Designing a minibinder against a gammaproteobacterial glutaredoxin

The starting design is an 81-residue helical minibinder modelled against glutaredoxin, a small redox protein, from Gammaproteobacteria. All structures and binding effects described here are computed, not measured.

Target sequence: MKILEKIKNQISSNNIIIYMKGSPNNPKCGFSSKAVKIISYYTNKFVYIDVLENENIRSFLPQYSHWPTFPQIWINGKFIGGCDIIVKMFNNGELKKMINNKK

Starting design: MSEKREELLKLIEEIWEDDPSIEEDFAKAAFGTSRPEEPEKNAKRKLLKALKKRKVSEEDGKEAEKLFLESFRFLLKIRRQ

A model of the two together, with the target as the first chain:
């Protein structure tokens, strides 16, 4: 297996997926907390994976994404960024357009 | 992908978590408010300082720096398109 195939499946099957430390209701990292609050401002239709409960994903996803830290926000099958990137996109209106515009 | 690459990416994650200004530098480069060379130089300096503090071998340090710059270049690629 196929951890790579599992990750690809998660990303392709969900319009918005957040790989984070903890959960939306109980984040374990301030960066994860901030990122999920921003996404939640626009939508409740997203999936999350708690990488602290999924060590194989935590170890492999950075290799696949070329991004070494969490959270990782993926939208419409594409890596968007981590916390500071999402903050910038939130502030400049880019995130709203991406979430509200399909594809 | 090798176990060494996985180990070094985990090291880089720890360094980023200890110094959140590194991701701020990535964000500065990605959103074009300054020349990307300056925030890249700043982020690299912070990484190298953290590697020295952790007494990482010269060989591992060079590979970690390579992986770090790959992340930087990848971010610029996805944002510039």
């Amino acid at each position: 297996m196929k951890i790579l195939e599992k990750i690809k499946n998660q990303i392709s099957s969900n319009n918005i997926i957040i790989y984070m430390k903890g959960s939306p209701n109980n984040p374990k990292c301030g960066f994860s907390s901030k990122a999920v609050k921003i996404i939640s401002y626009y939508t409740n239709k997203f999936v999350y994976i708690d990488v602290l409960e999924n060590e194989n994903i935590r170890s492999f996803l950075p290799q696949y994404s070329h991004w070494p830290t969490f959270p990782q926000i993926w939208i419409n099958g594409k890596f968007i960024g981590g916390c500071d990137i999402i903050v910038k996109m939130f502030n400049n209106g880019e995130l709203k357009k991406m979430i509200n515009n399909k594809k | 992908m090798s176990e060494k690459r996985e180990e070094l990416l985990k090291l880089i994650e720890e360094i980023w978590e200890d110094d959140p200004s590194i991701e701020e530098d990535f964000a500065k480069a990605a959103f074009g408010t300054s020349r990307p060379e300056e925030p890249e130089k700043n982020a690299k300096r912070k990484l190298l300082k953290a590697l020295k503090k952790r007494k990482v071998s010269e060989e591992d340090g060079k590979e970690a720096e390579k992986l770090f710059l790959e992340s930087f270049r990848f971010l610029l690629k996805i944002r510039r398109q």

Three binder helices meet the target. On helix 1, Glu13 and Glu17 form salt bridges to basic target residues, while Trp16 lies against the target loop from Trp67 to Thr69. Helix 2 runs past target Trp67, Asp84 and Lys88, and helix 4 covers target His66, Phe79 and Ile85. Each mutant is compared with the parent sequence, meaning the best design so far.

1. Methionine in place of Glu23, with glutamate in place of Phe74, is predicted to be harmful. Binder Glu23 hydrogen-bonds to the backbone of target Cys83 and Asp84, and binder Phe74 rests on target His66. The mutant cannot be placed reliably, and either replacement could be responsible.

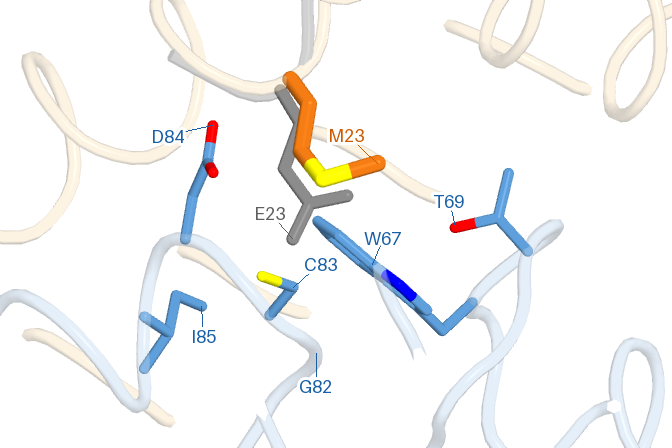
Methionine in place of Glu23 near target Trp67, Cys83 and Asp84, with the old side chain gray, the new one orange and target residues blue. Each close-up shows one of several predicted models, with close polar atoms joined by dashes; some don't hold up in repeat predictions, and the text doesn't count them.

2. With arginine in place of Glu23 and valine in place of Ser71, predicted affinity falls sharply. No dependable binding pose emerges. Both original side chains hydrogen-bond to the target backbone, the serine at target His66, and the new ones probably cannot reproduce those bonds.

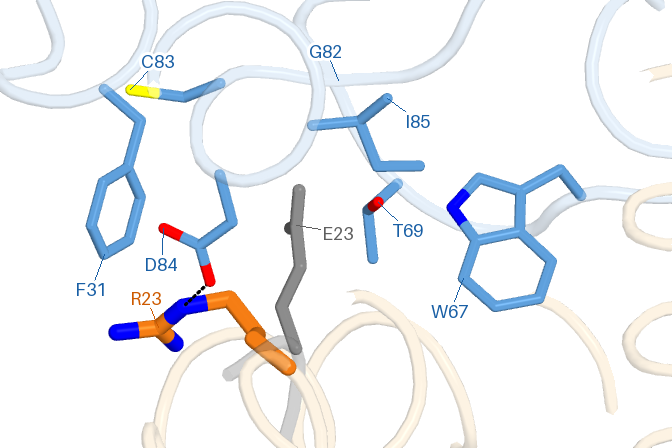
Arginine in place of Glu23, near target Trp67, Cys83 and Asp84.

3. Alanine in place of Leu9 is computed to be unfavorable. Leucine sits against target Pro62 and Gln63, whereas alanine only grazes target Pro68. A methyl group seems too small to cover this patch.

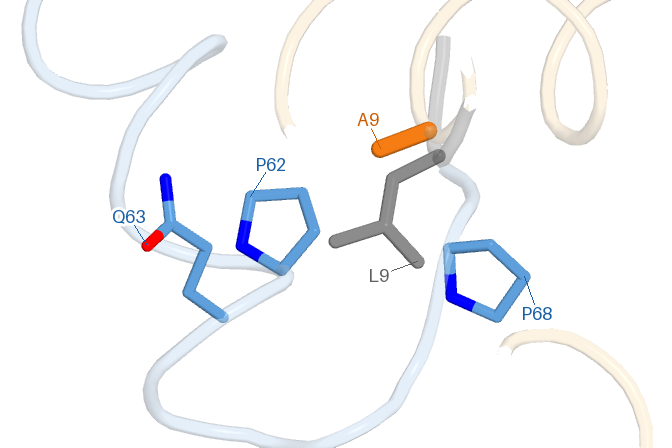
Alanine in place of Leu9, with target Pro62, Gln63 and Pro68.

4. Asparagine in place of Glu24, together with valine in place of Ser71, is predicted to be very harmful. Although a negative charge beside target Asp84 is removed, the model finds no convincing pose. Valine at position 71 now features in two large losses, which casts suspicion on it without isolating it.

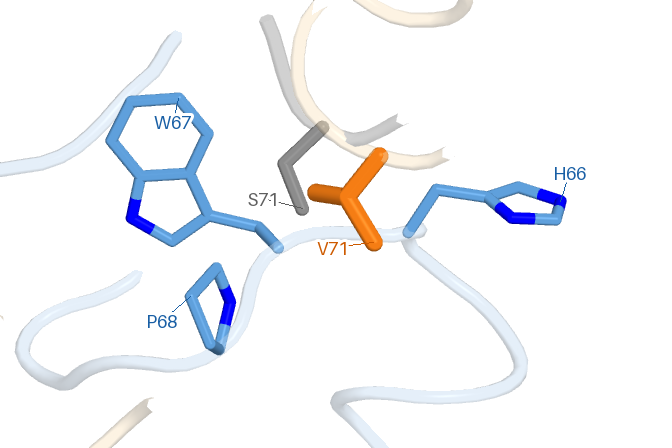
Valine in place of Ser71, with target His66, Trp67 and Pro68.

5. Predicted affinity falls with glutamate in place of Leu9. The mutant's placement is uncertain, but this result and the one for alanine suggest that the patch at target Pro62 and Gln63 prefers a sizeable nonpolar partner.

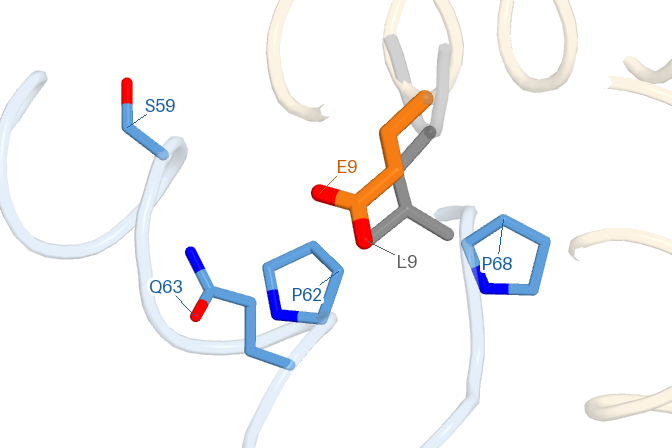
Glutamate in place of Leu9, near target Ser59, Pro62 and Gln63.

6. Lysine in place of Glu13 is computed to be strongly unfavorable. The glutamate forms salt bridges with target Lys21 and Arg58. Reversing its charge probably turns attraction into repulsion, and the complex is no longer modelled with confidence.

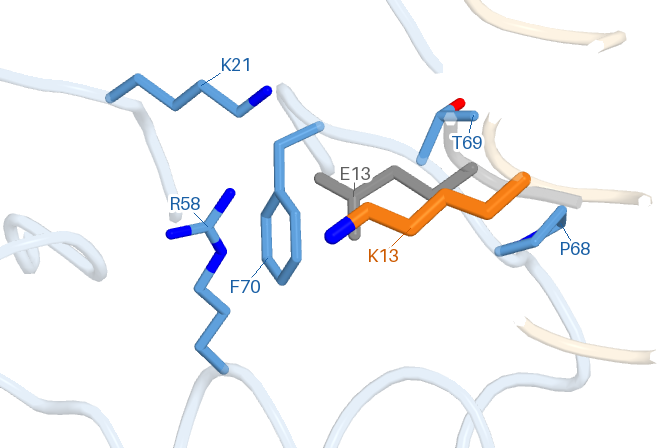
Lysine in place of Glu13, near target Lys21, Arg58 and Phe70.

7. Combining leucine in place of the binder's Phe31 with phenylalanine in place of Ser71 makes predicted affinity fall steeply. The original ring lies against target Ile85, Lys88 and Met89. Leucine may cover them less well, and the new phenylalanine trades a hydrogen-bonding hydroxyl for bulk, but there is no reliable pose in which to check either idea.

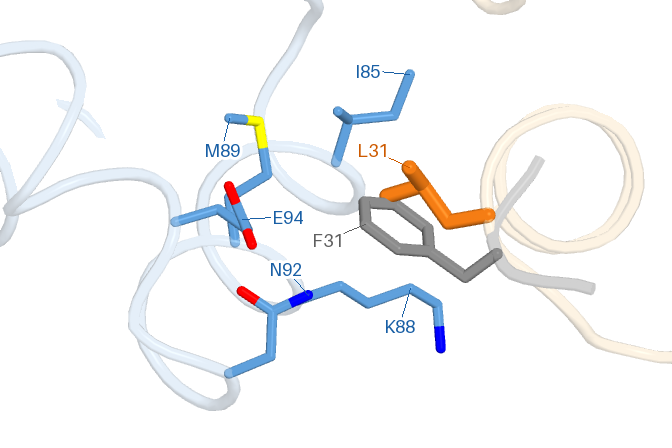
Leucine in place of binder Phe31, near target Ile85, Lys88 and Met89.

8. Arginine in place of Lys10, with isoleucine in place of Leu75, is predicted to be helpful. Lysine has no consistent partner, whereas arginine forms a salt bridge with target Glu55, hydrogen-bonds to target Ser59 and lies against target Arg58 despite their like charges. Isoleucine keeps leucine's contacts with target Trp67 and Ile85, while nearby binder Phe74 gains target Phe79 and binder Arg79 gains target Ile85. The new polar bonds are a plausible cause, though neither replacement is tested alone. Both enter the parent sequence.

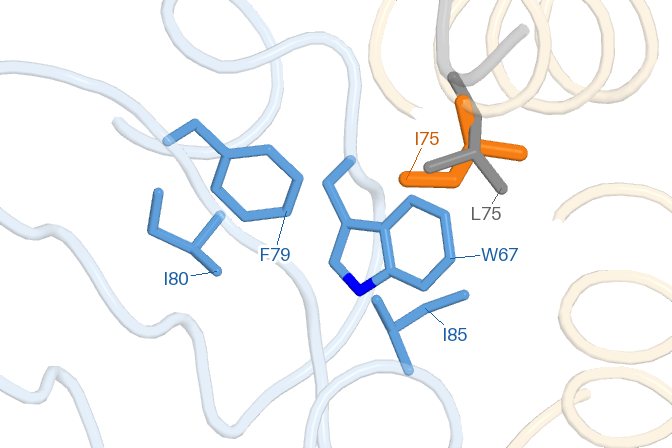
Isoleucine in place of Leu75, near target Trp67, Phe79 and Ile85.

9. With phenylalanine in place of Trp16, predicted affinity rises. The smaller ring still meets target Pro68 and Thr69 but gives up target Trp67, and binder Arg79 loses target Ile85. These contacts do not explain the gain. The replacement is carried forward.

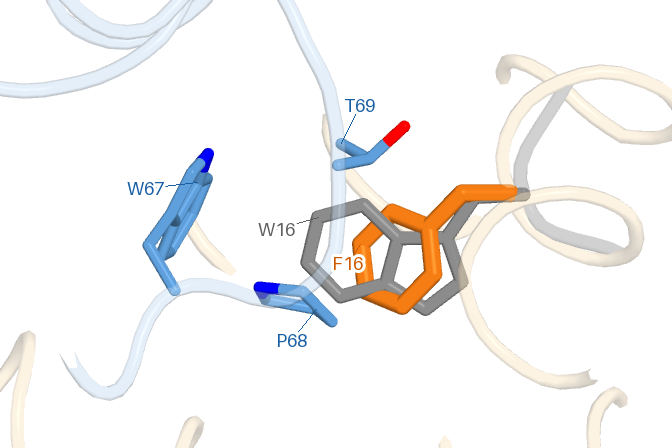
Phenylalanine in place of Trp16, with target Trp67, Pro68 and Thr69.

10. Histidine in place of Glu24 and glutamine in place of Arg79 are together computed to be unfavorable. Histidine retains the backbone hydrogen bond to target Asp84. Glutamine exchanges arginine's contact with target Met89 for one with target Ile85 and a hydrogen bond to the backbone of target Ile80. Binder Met1 also gains contacts, so the reason for the loss is unclear.

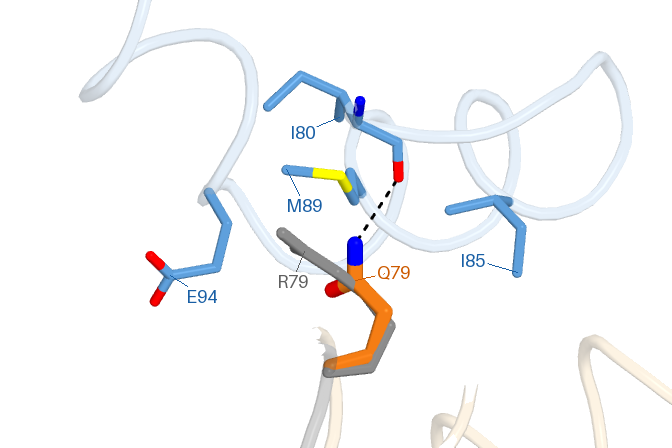
Glutamine in place of Arg79, near target Ile80, Ile85 and Met89.

11. Aspartate in place of Glu23, with leucine back in place of Ile75, is predicted to be very harmful. Aspartate keeps the hydrogen bond to the backbone of target Asp84, but loses the one to target Cys83 and the contact with target Trp67. Leucine touches the same residues as isoleucine, though binder Phe74 slips off target Phe79. The shorter acid probably lacks reach, and the reversion may add to the cost.

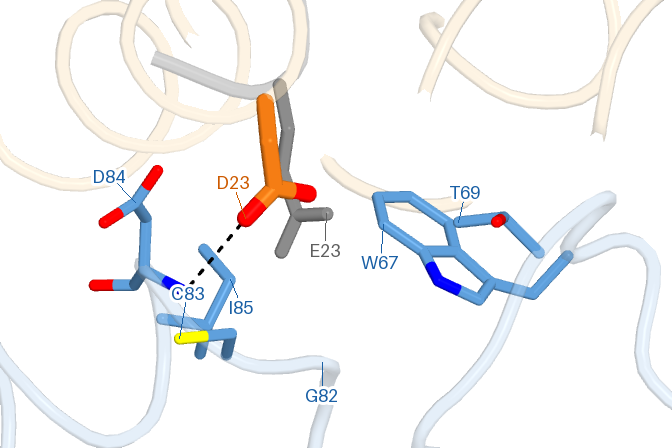
Aspartate in place of Glu23, near target Trp67, Cys83 and Asp84.

12. Predicted affinity falls when glutamate in place of Phe74 is tried alone. The ring spans target Ser65, His66 and Phe79, while glutamate reaches only the histidine. A carboxylate appears to be a poor match for this partly aromatic surface.

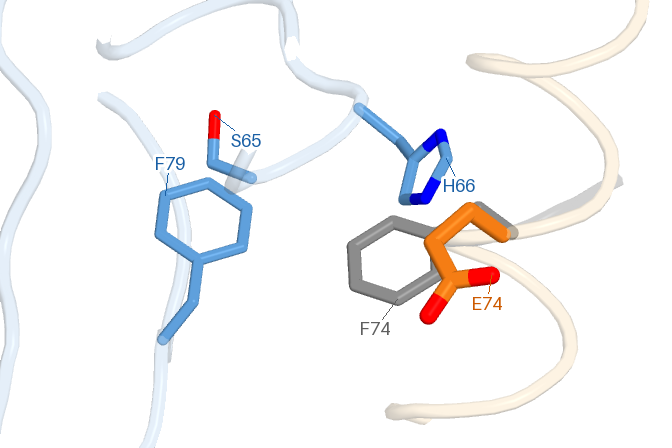
Glutamate in place of Phe74, with target Ser65, His66 and Phe79.

13. Tyrosine in place of Phe16 is computed to be unfavorable. Both rings contact target Pro68 and Thr69, but binder Glu23 now bonds to target Thr69 instead of the backbone of target Cys83 and Asp84, and binder Ser71 loses its contact with target Pro68. The added hydroxyl may disturb its neighbors.

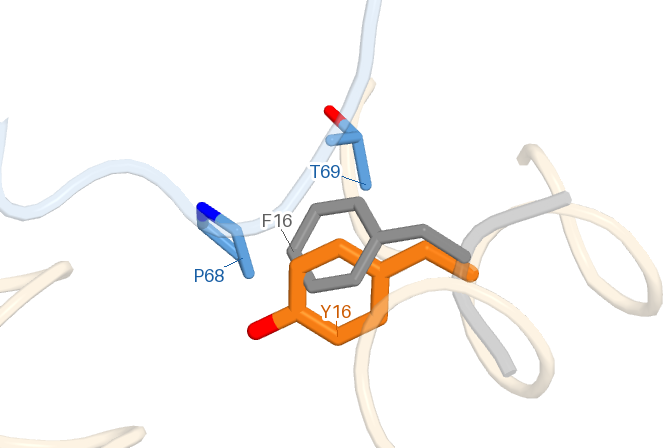
Tyrosine in place of Phe16, with target Pro68 and Thr69.

14. A mutant with tyrosine in place of Phe16 and aspartate in place of Glu17 also sees predicted affinity fall. Aspartate preserves the salt bridge to target Lys21 and the ring keeps its partners, but binder Ser71 again loses target Pro68. Tyrosine could account for the result, leaving the effect of aspartate unresolved.

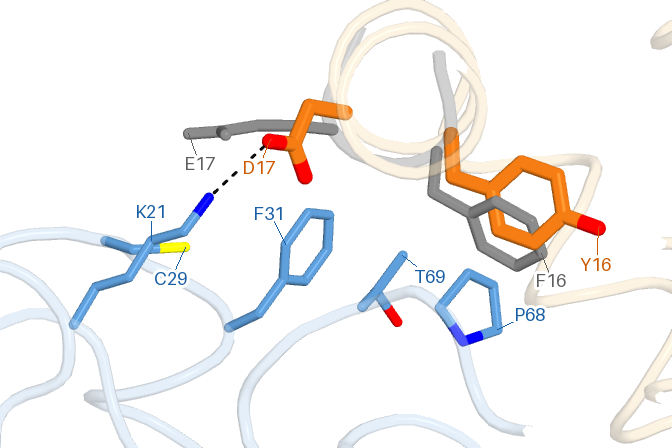
Tyrosine in place of Phe16 and aspartate in place of Glu17, near target Lys21, Pro68 and Thr69.

15. Lysine in place of Glu24, with leucine in place of Pro39, is computed to be favorable. Where glutamate puts a like charge beside target Asp84, lysine forms a salt bridge, and binder Arg79 regains target Ile85. Position 39, on helix 3, has no lasting target contact in either form. The charge reversal is the likelier cause, although leucine could act through the binder's fold. Both join the parent sequence.

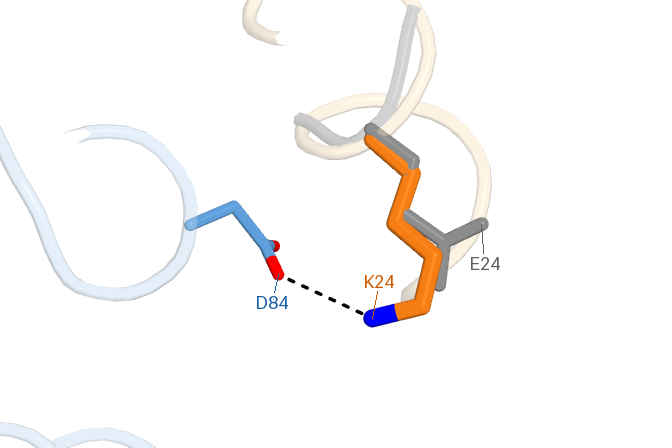
Lysine in place of Glu24, with target Asp84.

16. Aspartate in place of Glu6, paired with leucine in place of Ser71, is predicted to be harmful. Either acid at position 6 only brushes the target. Leucine touches target His66 and Pro68 but cannot make serine's hydrogen bond, and binder Glu23 again leaves its backbone partners for target Thr69. These lost bonds may explain the drop.

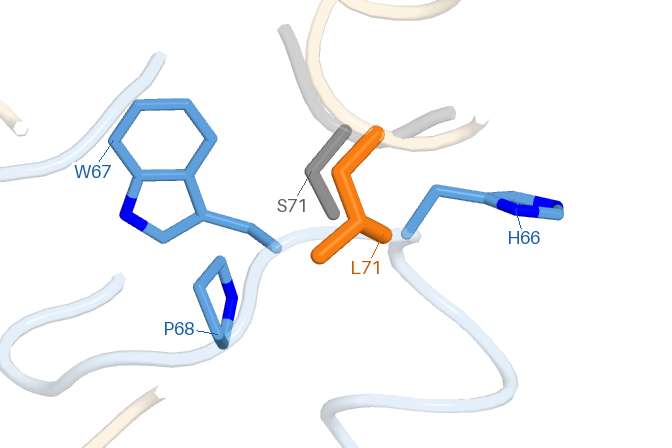
Leucine in place of Ser71, with target His66, Trp67 and Pro68.

The best design is mutant 15, which differs from the start by Arg10, Phe16, Lys24, Leu39 and Ile75. Its interface is modelled with confidence, and its predicted binding is far better than that of the starting design.

Final sequence: MSEKREELLRLIEEIFEDDPSIEKDFAKAAFGTSRPEELEKNAKRKLLKALKKRKVSEEDGKEAEKLFLESFRFILKIRRQ

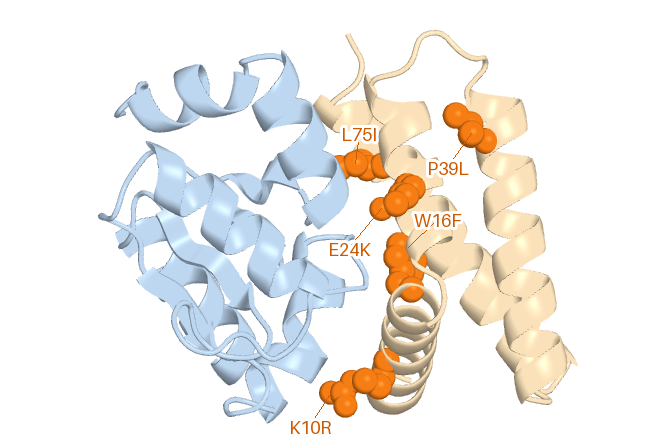
The whole final complex, with the target pale blue, the binder pale orange and side chains that differ from the start as orange spheres.

The predictions favor a binder that matches the target's local charges. Glu13, facing target Lys21 and Arg58, has the most direct support. Arg10 near target Glu55 and Lys24 near target Asp84 follow the same logic, though each arrives with a second replacement.

They also favor nonpolar cover: Leu9 on target Pro62 and Gln63, Phe74 on target His66 and Phe79, and phenylalanine rather than tryptophan or tyrosine at position 16, over target Pro68. Binder Phe31 and Ile75 pack around target Ile85, with support only from paired replacements.

Finally, Glu23 and Ser71 appear worth keeping for their hydrogen bonds to the target backbone, since every mutant altering either fares worse, albeit always alongside another change. The predictions argue against a positive charge at binder position 13, a tiny or acidic side chain at 9, an acid at 74, and changes that pull Glu23 from its backbone partners.